Antibody edits against a DUF1876 domain-containing protein

The target is a small protein containing a DUF1876 domain. The site spans several strands and an adjoining helical surface, both rich in charged side chains. The binder is an antibody Fv, numbered sequentially along each chain rather than by an antibody scheme. All structures and changes in binding described here are predicted, not measured.

Target sequence: MTTQHWNIDLSFEEDGTRTACKASLTGPNAPGVEGKGIARRNPGDTPDAKIGEELAAARACSELAHELVGRAAADVESHTHRPADIGM

Starting antibody: VH: EVQLVQSGAEVKKPGSSVKVSCKASGYTLTLPFIHWVRQAPGQSLEWIGYIDRSYGEADYNQKFKNRATLTVDNPTNTAYMELSSLRSEDTAFYYCVNFKKNISYWGQGTLVTVSS VL: DIQLTQSPSTLSASVGDRVTITCRASESLDKYGFSYLTWFQQKPGKAPKLLMYAADKLASGVPSRFSGSGSGTEFTLTISSLQPDDFATYYCQQDDAFGVSFGQGTKVEVK

Modelled complex:
Amino acid sequence: MTTQHWNIDLSFEEDGTRTACKASLTGPNAPGVEGKGIARRNPGDTPDAKIGEELAAARACSELAHELVGRAAADVESHTHRPADIGM
Amino acid sequence: EVQLVQSGAEVKKPGSSVKVSCKASGYTLTLPFIHWVRQAPGQSLEWIGYIDRSYGEADYNQKFKNRATLTVDNPTNTAYMELSSLRSEDTAFYYCVNFKKNISYWGQGTLVTVSS
Amino acid sequence: DIQLTQSPSTLSASVGDRVTITCRASESLDKYGFSYLTWFQQKPGKAPKLLMYAADKLASGVPSRFSGSGSGTEFTLTISSLQPDDFATYYCQQDDAFGVSFGQGTKVEVK
Repeated sequence: MTTQHWNIDLSFEEDGTRTACKASLTGPNAPGVEGKGIARRNPGDTPDAKIGEELAAARACSELAHELVGRAAADVESHTHRPADIGM
Repeated sequence: EVQLVQSGAEVKKPGSSVKVSCKASGYTLTLPFIHWVRQAPGQSLEWIGYIDRSYGEADYNQKFKNRATLTVDNPTNTAYMELSSLRSEDTAFYYCVNFKKNISYWGQGTLVTVSS
Repeated sequence: DIQLTQSPSTLSASVGDRVTITCRASESLDKYGFSYLTWFQQKPGKAPKLLMYAADKLASGVPSRFSGSGSGTEFTLTISSLQPDDFATYYCQQDDAFGVSFGQGTKVEVK
């Protein structure tokens, strides 16, 4: 039995009205993909960095998942020499 | 494979507006941010702004903030850039772009000519 | 708003020459152990093509005669032995969390 471990690192930047998150995938044999999410604070909302971080992180992870699907489709096409359609 | 296909060339008079379309095909779920970049003939690349396709939220280069409007129509996978109050210095190739870490997808460019 | 300044603006060279192009940023582009500087190549009448990312990594399909280096605010693109296909304009680009900047370009032309 073999196991593989990948890590997702979430990093944040803020400019007072926006929160950006980058989700980076690392690990042995991991594809070098990442995702980015940006959340914007609505005027009139209570300022809460946690909500902005939660939204930006969710958006970054969603993009990372789509990047992984795109990479998996490309790898299948490289192996089969035919177009791949891998849905989520 | 991902492709960005833009609307055709436009000839406009000063003071009017132009709306350039950018239709995405392929694995478009990996294109959350569509950027717009322009290049006047013989000049440098200039960033206009981006739109987050998933949430319809856009940010602009301060130079264009009062004249540019970025929108999306997700059912058709199409992004739009509208530039108002056109002047001759707005004559340029306009590109839609998705920037990824290790690849970028560029539209073919749309020439907008502003002349009287 | 990060400004990128390239030098030289125009460079005359011959096939076989070693070519070096410099990009300077108004503030550090280093984050999370990487330098977030991108290089594009553009030929007349065509959209820019991705050449290098993360300062020193080749994009897919780019010949190994291209290399990138640098960190912080100073970056270089090098072509070890210029080929006929390499006469083009080169742009550096940065993509920070909230905005994008391009250098003004370096045109590499036949001597």

The first mutant, heavy-chain Y55K in CDR-H2, has much lower predicted affinity than the starting design. The tyrosine lies against target R59, whereas the lysine mutant cannot be placed on the target with confidence. A positive charge beside an arginine is a plausible cause, though there is no reliable complex in which to check it.

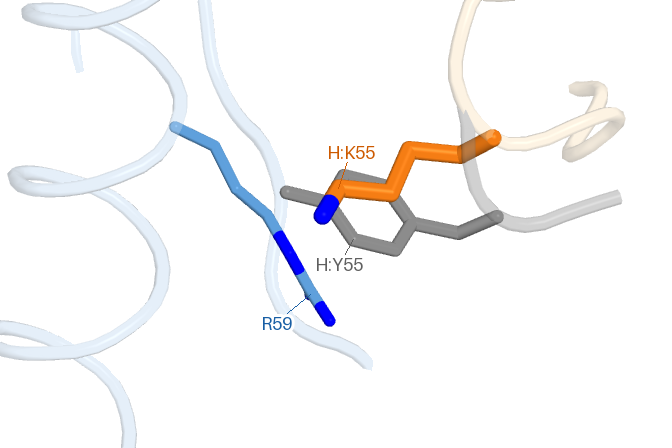
Heavy-chain Y55K is shown by target R59, with the old side chain gray, the new one orange and the target blue. Only one of the repeated predictions is pictured each time, with dashes for its possible hydrogen bonds; a bond that most other predictions lack is treated as absent in the text.

Light-chain Y32K, in CDR-L1, also leaves predicted affinity far below the start. The tyrosine rests on target S11 and hydrogen-bonds to E13. Lysine might seem a good partner for that glutamate, but the mutant's docking is uncertain. Perhaps the loop, as it stands, depends on the ring for its seating.

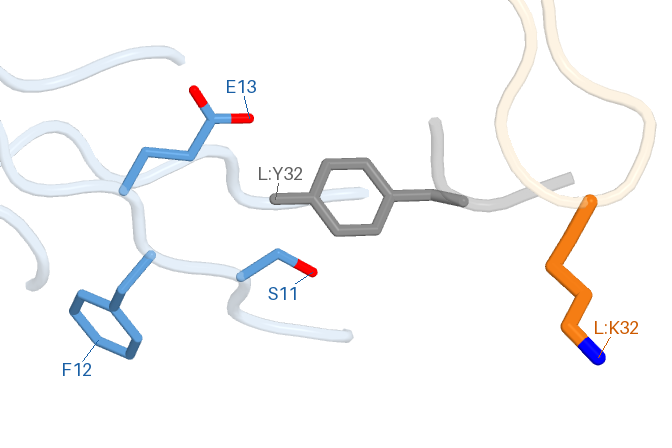
Light-chain Y32K, laid onto the earlier design's pose, is shown with target S11, F12 and E13.

With heavy-chain F33Y in CDR-H1 and light-chain G33V in CDR-L1, predicted affinity is higher. The new tyrosine keeps the phenylalanine's contact with target K36 and I38 and adds hydrogen bonds to their backbone. The glycine had no consistent partner, but valine fits against target S11, E13 and K22, with backbone hydrogen bonds to E13 and K22. Nearby, light-chain K31 loses its salt bridge to E13, and light-chain Y32 leaves S11 to lie against E13. Either edit could account for the gain, and the pair becomes the running best.

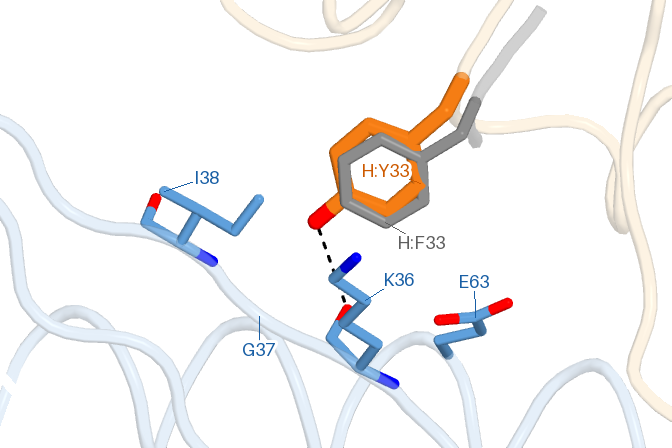
Heavy-chain F33Y is shown with target K36, G37, I38 and E63.

Heavy-chain Y55S makes little difference to predicted affinity and is not kept. Serine only grazes target R59, and heavy-chain K101 loses a salt bridge to target E34. The ring seems dispensable, which suggests that the earlier trouble came from introducing lysine.

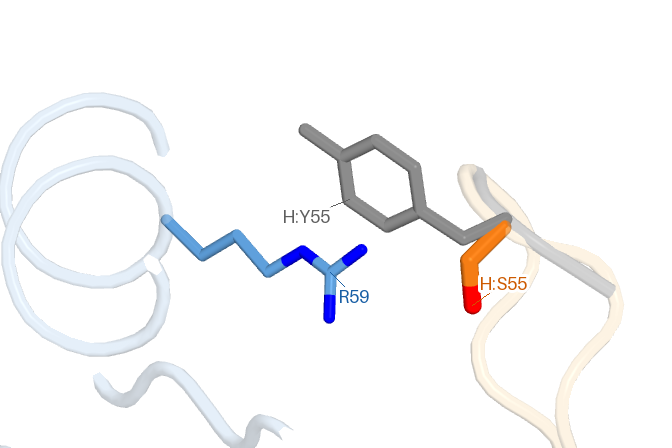
Heavy-chain Y55S is shown beside target R59.

For light-chain D95I, in CDR-L3, predicted affinity is about the same. The aspartate's salt bridge to target K36 goes, and isoleucine finds no lasting partner. Light-chain F98 gains contact with target I38, while light-chain Y36 loses a hydrogen bond to E34. The salt bridge may be worth little, or the changes may cancel. The running best stands.

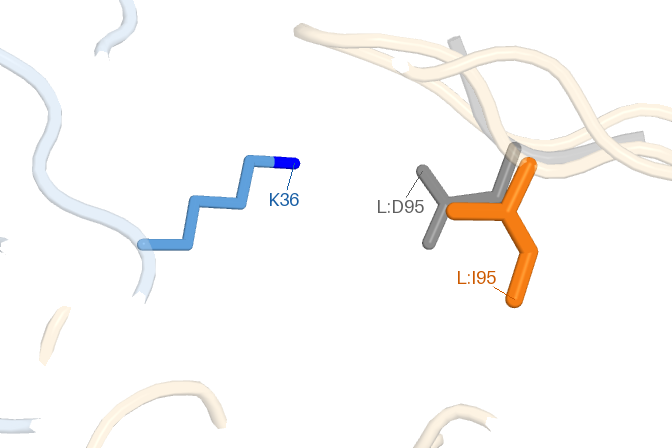
Light-chain D95I is shown beside target K36.

The mutant combining light-chain F34W in CDR-L1 and A97H in CDR-L3 has lower predicted affinity. F34 lies across target E13, A20, C21, K22 and K36, and tryptophan keeps all but E13. A97 touches E13 and makes a backbone hydrogen bond to K36, whereas histidine only brushes A20 and I38. Light-chain V33 also comes away from K22. Crowding is a reasonable reading, though neither enlargement can be blamed alone, and both are dropped.

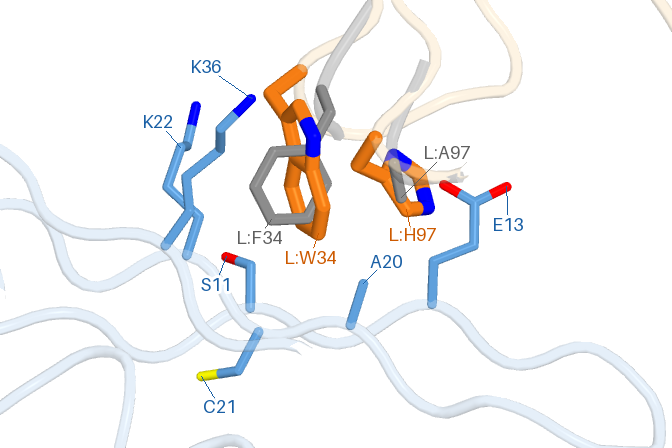
Light-chain F34W and A97H are shown with target S11, E13, A20, C21, K22 and K36.

Light-chain F34T lowers predicted affinity too. Threonine hydrogen-bonds to target E13 and still meets K36, but no longer covers A20, C21 or K22, and light-chain A97 loses its backbone bond to K36. A new polar contact apparently cannot replace a broad ring lying across the strands, so phenylalanine stays.

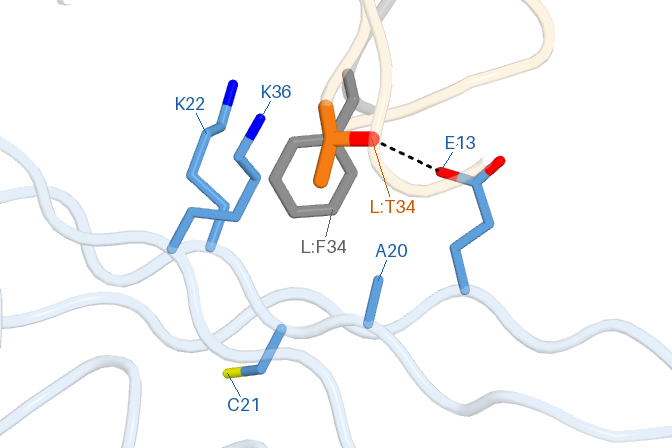
Light-chain F34T is shown with target E13, A20, C21, K22 and K36.

Next come light-chain Y32K and D95Q together, and predicted affinity is higher, making this the running best. Lysine barely reaches target E13, where the tyrosine rested, and glutamine gives up the salt bridge to K36. Light-chain F98 gains contact with I38, but it did so with D95I to no benefit, so the contacts do not explain the result. The same Y32K was very costly in the starting design. Perhaps light-chain V33 now holds the loop and frees position 32, although the other intervening edits could matter too.

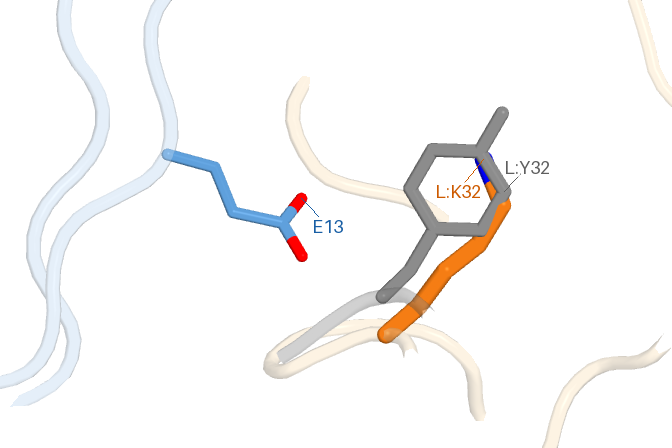
Light-chain Y32K is shown beside target E13.

Predicted affinity hardly moves with heavy-chain Y55W and light-chain L37F. Tryptophan lies against target R59 as tyrosine did, and position 37, in CDR-L1, has no regular contact with the target as either residue. Light-chain Y36 loses a hydrogen bond to K22. The larger rings find no new partners, and neither is retained.

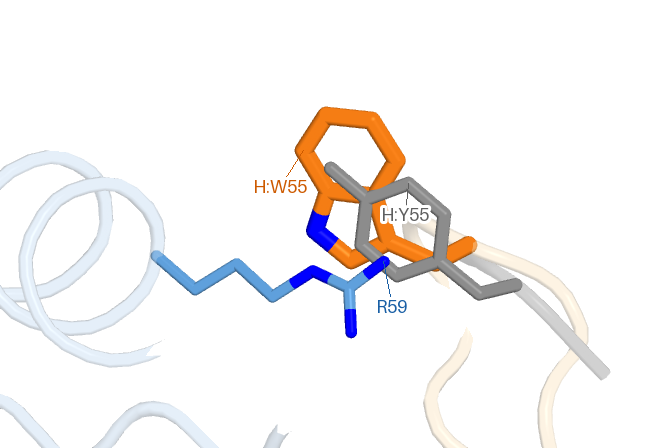
Heavy-chain Y55W is shown beside target R59.

Heavy-chain D59W, in CDR-H2, together with light-chain V33N gives much lower predicted affinity. The aspartate forms salt bridges with target R18 and R40, while tryptophan merely leans on R18 and I38, and the backbone bond from heavy-chain A58 to R40 disappears. Asparagine keeps the valine's backbone bond to K22 but loses the one to E13, along with the close fit against S11, E13 and K22. Two separate patches suffer at once, so the cost cannot be apportioned. The mutant is discarded.

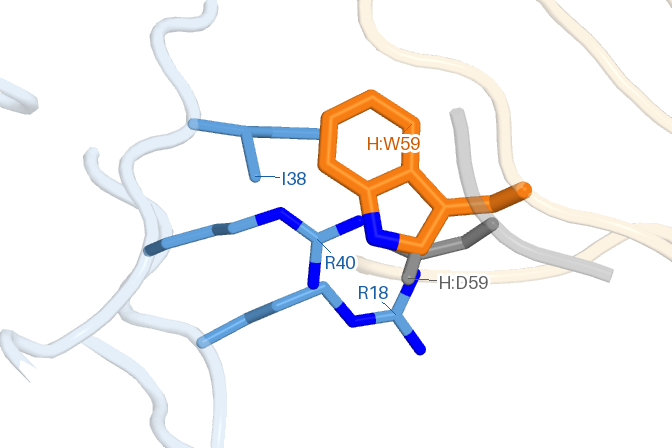
Heavy-chain D59W is shown with target R18, I38 and R40.

Heavy-chain N102Y, in CDR-H3, leaves predicted affinity essentially unchanged. Asparagine has no persistent contact, and tyrosine just skims target E67. The position is probably too peripheral for the added bulk to count, and the edit is not adopted.

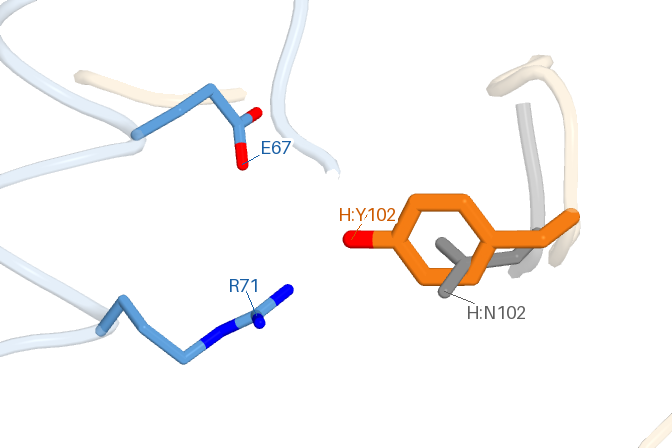
Heavy-chain N102Y is shown with target E67 and R71.

With heavy-chain Y33R and Y55F, predicted affinity is again level with the running best, which stays. Arginine preserves the tyrosine's contact with target K36 and the hydrogen bond to its backbone, and trades I38 for a salt bridge to E63. Phenylalanine sits against R59 as before. This looks like an even exchange, with a long hydrogen-bond donor doing much of the tyrosine's job at position 33.

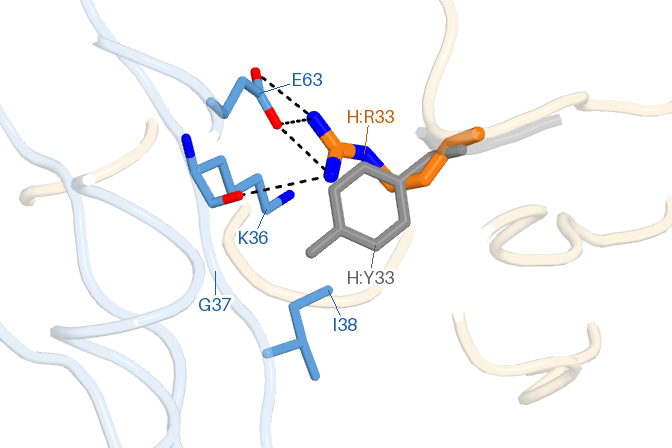
Heavy-chain Y33R is shown with target K36, G37, I38 and E63.

Pairing heavy-chain Y50V in CDR-H2 with light-chain A97S yields no real change in predicted affinity. Valine falls short of target I38, which the tyrosine touched. Serine keeps the alanine's backbone bond to K36 and hydrogen-bonds to E13, while light-chain F34 loses contact with that glutamate. The effects may be small or may offset each other, and neither edit goes forward.

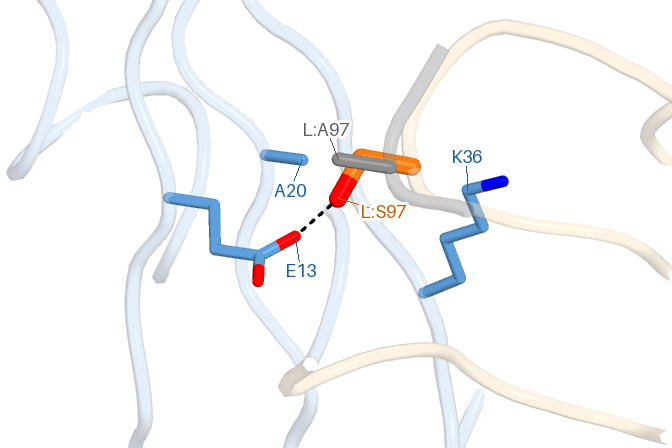
Light-chain A97S is shown with target E13, A20 and K36.

The mutant carrying heavy-chain T30H in CDR-H1 and A58D in CDR-H2 has similar predicted affinity and is set aside. Threonine touches target H66 and E67, histidine only H66. Position 58 keeps its hydrogen bond to R40, understandably, since it is made through the backbone. The aspartate gains no salt bridge despite the nearby arginine.

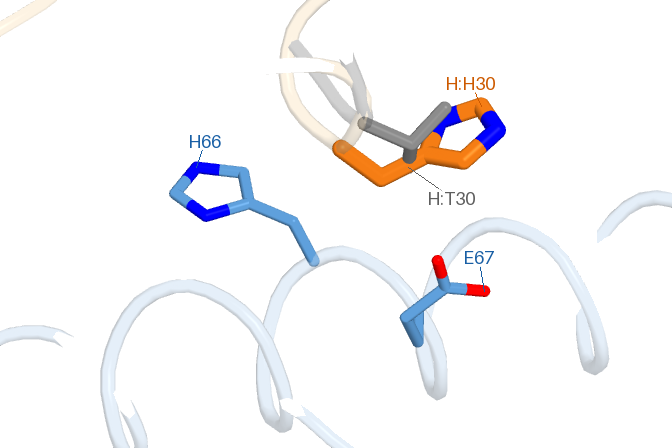
Heavy-chain T30H is shown with target H66 and E67.

Heavy-chain P32N, in CDR-H1, raises predicted affinity. Proline simply rests against target E63, whereas asparagine hydrogen-bonds to it. Heavy-chain Y27 also arrives at target H66, lying against it and hydrogen-bonding to its backbone. Removing the proline may let the loop settle onto the helix as well as giving the carboxylate a donor. The gain comes even though light-chain D96 now sits near the like-charged target E13. This single edit joins the running best.

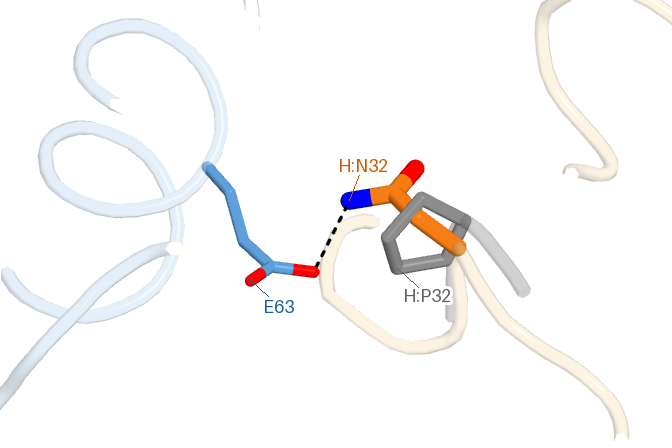
Heavy-chain P32N is shown beside target E63.

Predicted affinity is lower with heavy-chain Y33S and Y50I. Both tyrosines touch target I38, and Y33 also meets K36 and hydrogen-bonds to the I38 backbone. Neither replacement stays in contact, and heavy-chain Y27 lets go of H66. Since shortening position 50 was tolerated earlier alongside light-chain A97S, position 33 is the likelier culprit, though this mutant does not isolate it. Both tyrosines remain.

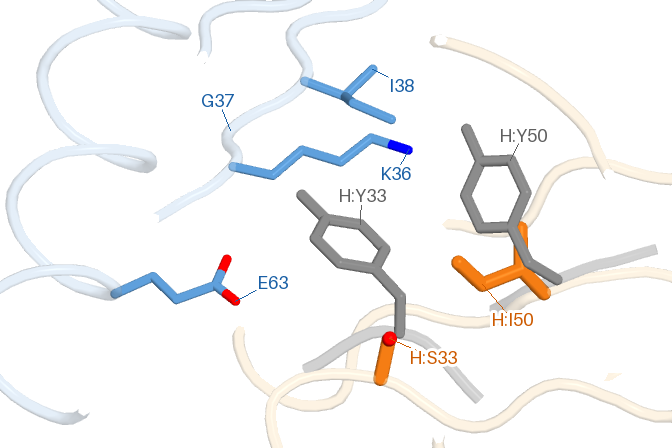
Heavy-chain Y33S and Y50I are shown with target K36, G37, I38 and E63.

Heavy-chain T30D with light-chain F98W, in CDR-L3, also has lower predicted affinity and is not kept. Aspartate retains the threonine's contact with target H66 and E67 but puts a negative charge next to E67. Tryptophan still covers D15, R18, T19 and A20, extending to E13 and E14 while leaving I38, and heavy-chain Y33 loses its side-chain contact with I38 as well. Repulsion, poorer coverage of I38, or both could be responsible.

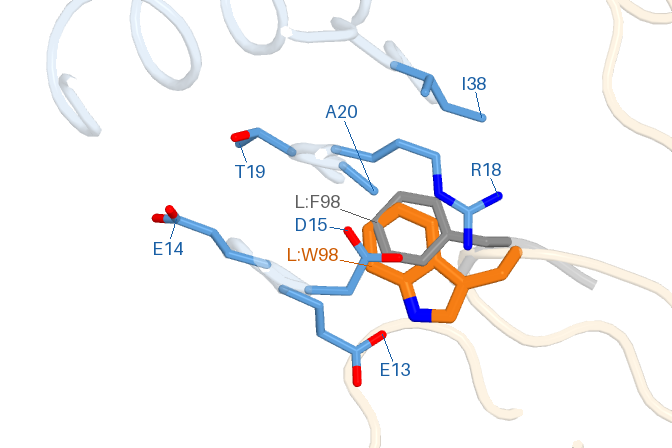
Light-chain F98W is shown with target E13, E14, D15, R18, T19, A20 and I38.

The best design overall carries heavy-chain P32N and F33Y with light-chain Y32K, G33V and D95Q. Its predicted affinity is much higher than that of the start, and its interface is modelled with confidence.

Final antibody: VH: EVQLVQSGAEVKKPGSSVKVSCKASGYTLTLNYIHWVRQAPGQSLEWIGYIDRSYGEADYNQKFKNRATLTVDNPTNTAYMELSSLRSEDTAFYYCVNFKKNISYWGQGTLVTVSS VL: DIQLTQSPSTLSASVGDRVTITCRASESLDKKVFSYLTWFQQKPGKAPKLLMYAADKLASGVPSRFSGSGSGTEFTLTISSLQPDDFATYYCQQQDAFGVSFGQGTKVEVK

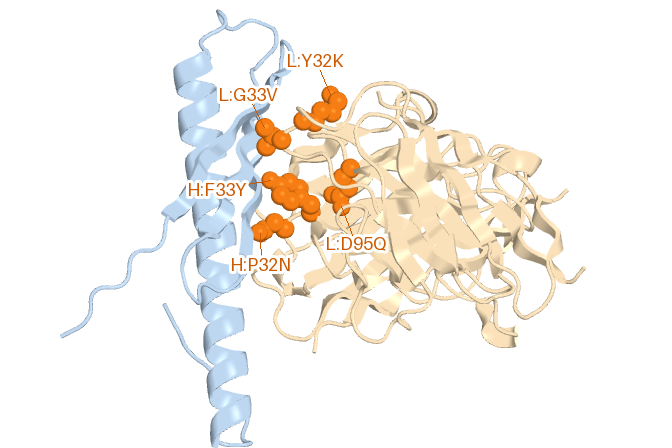
The whole final complex is shown with the target pale blue, the binder pale orange and side chains that differ from the start as orange spheres.

On the target's strands, the predictions favor close-fitting side chains backed by main-chain hydrogen bonds. Light-chain F34 supplies a ring over A20, C21 and K22, and light-chain F98 another from D15 across to I38. Light-chain V33 fits by S11, E13 and K22, and light-chain position 97 suits a small residue that keeps the backbone bond to K36. Heavy-chain position 33 appears to need a long donor, tyrosine or arginine, that reaches the strand backbone around K36 and I38. Apart from F34, these preferences rest on paired edits.

On the helix, the clearest predicted gain comes from asparagine at heavy-chain position 32, facing E63, with heavy-chain Y27 settling by H66. Complementary charges complete the interface: heavy-chain D59 with target R18 and R40, heavy-chain E57 with target R59, and heavy-chain K100 with target E67, the last two untested. The salt bridge from light-chain D95 to K36 is dispensable, and heavy-chain position 55 accepts neutral residues large or small.

The predictions argue against lysine facing target R59, against shrinking light-chain F34, and against changing light-chain Y32 to lysine in the starting loop. More tentatively, they disfavor an acid beside target E67, loss of the acid between R18 and R40, shortening both heavy-chain tyrosines over I38, and extra bulk at light-chain positions 34, 97 and 98.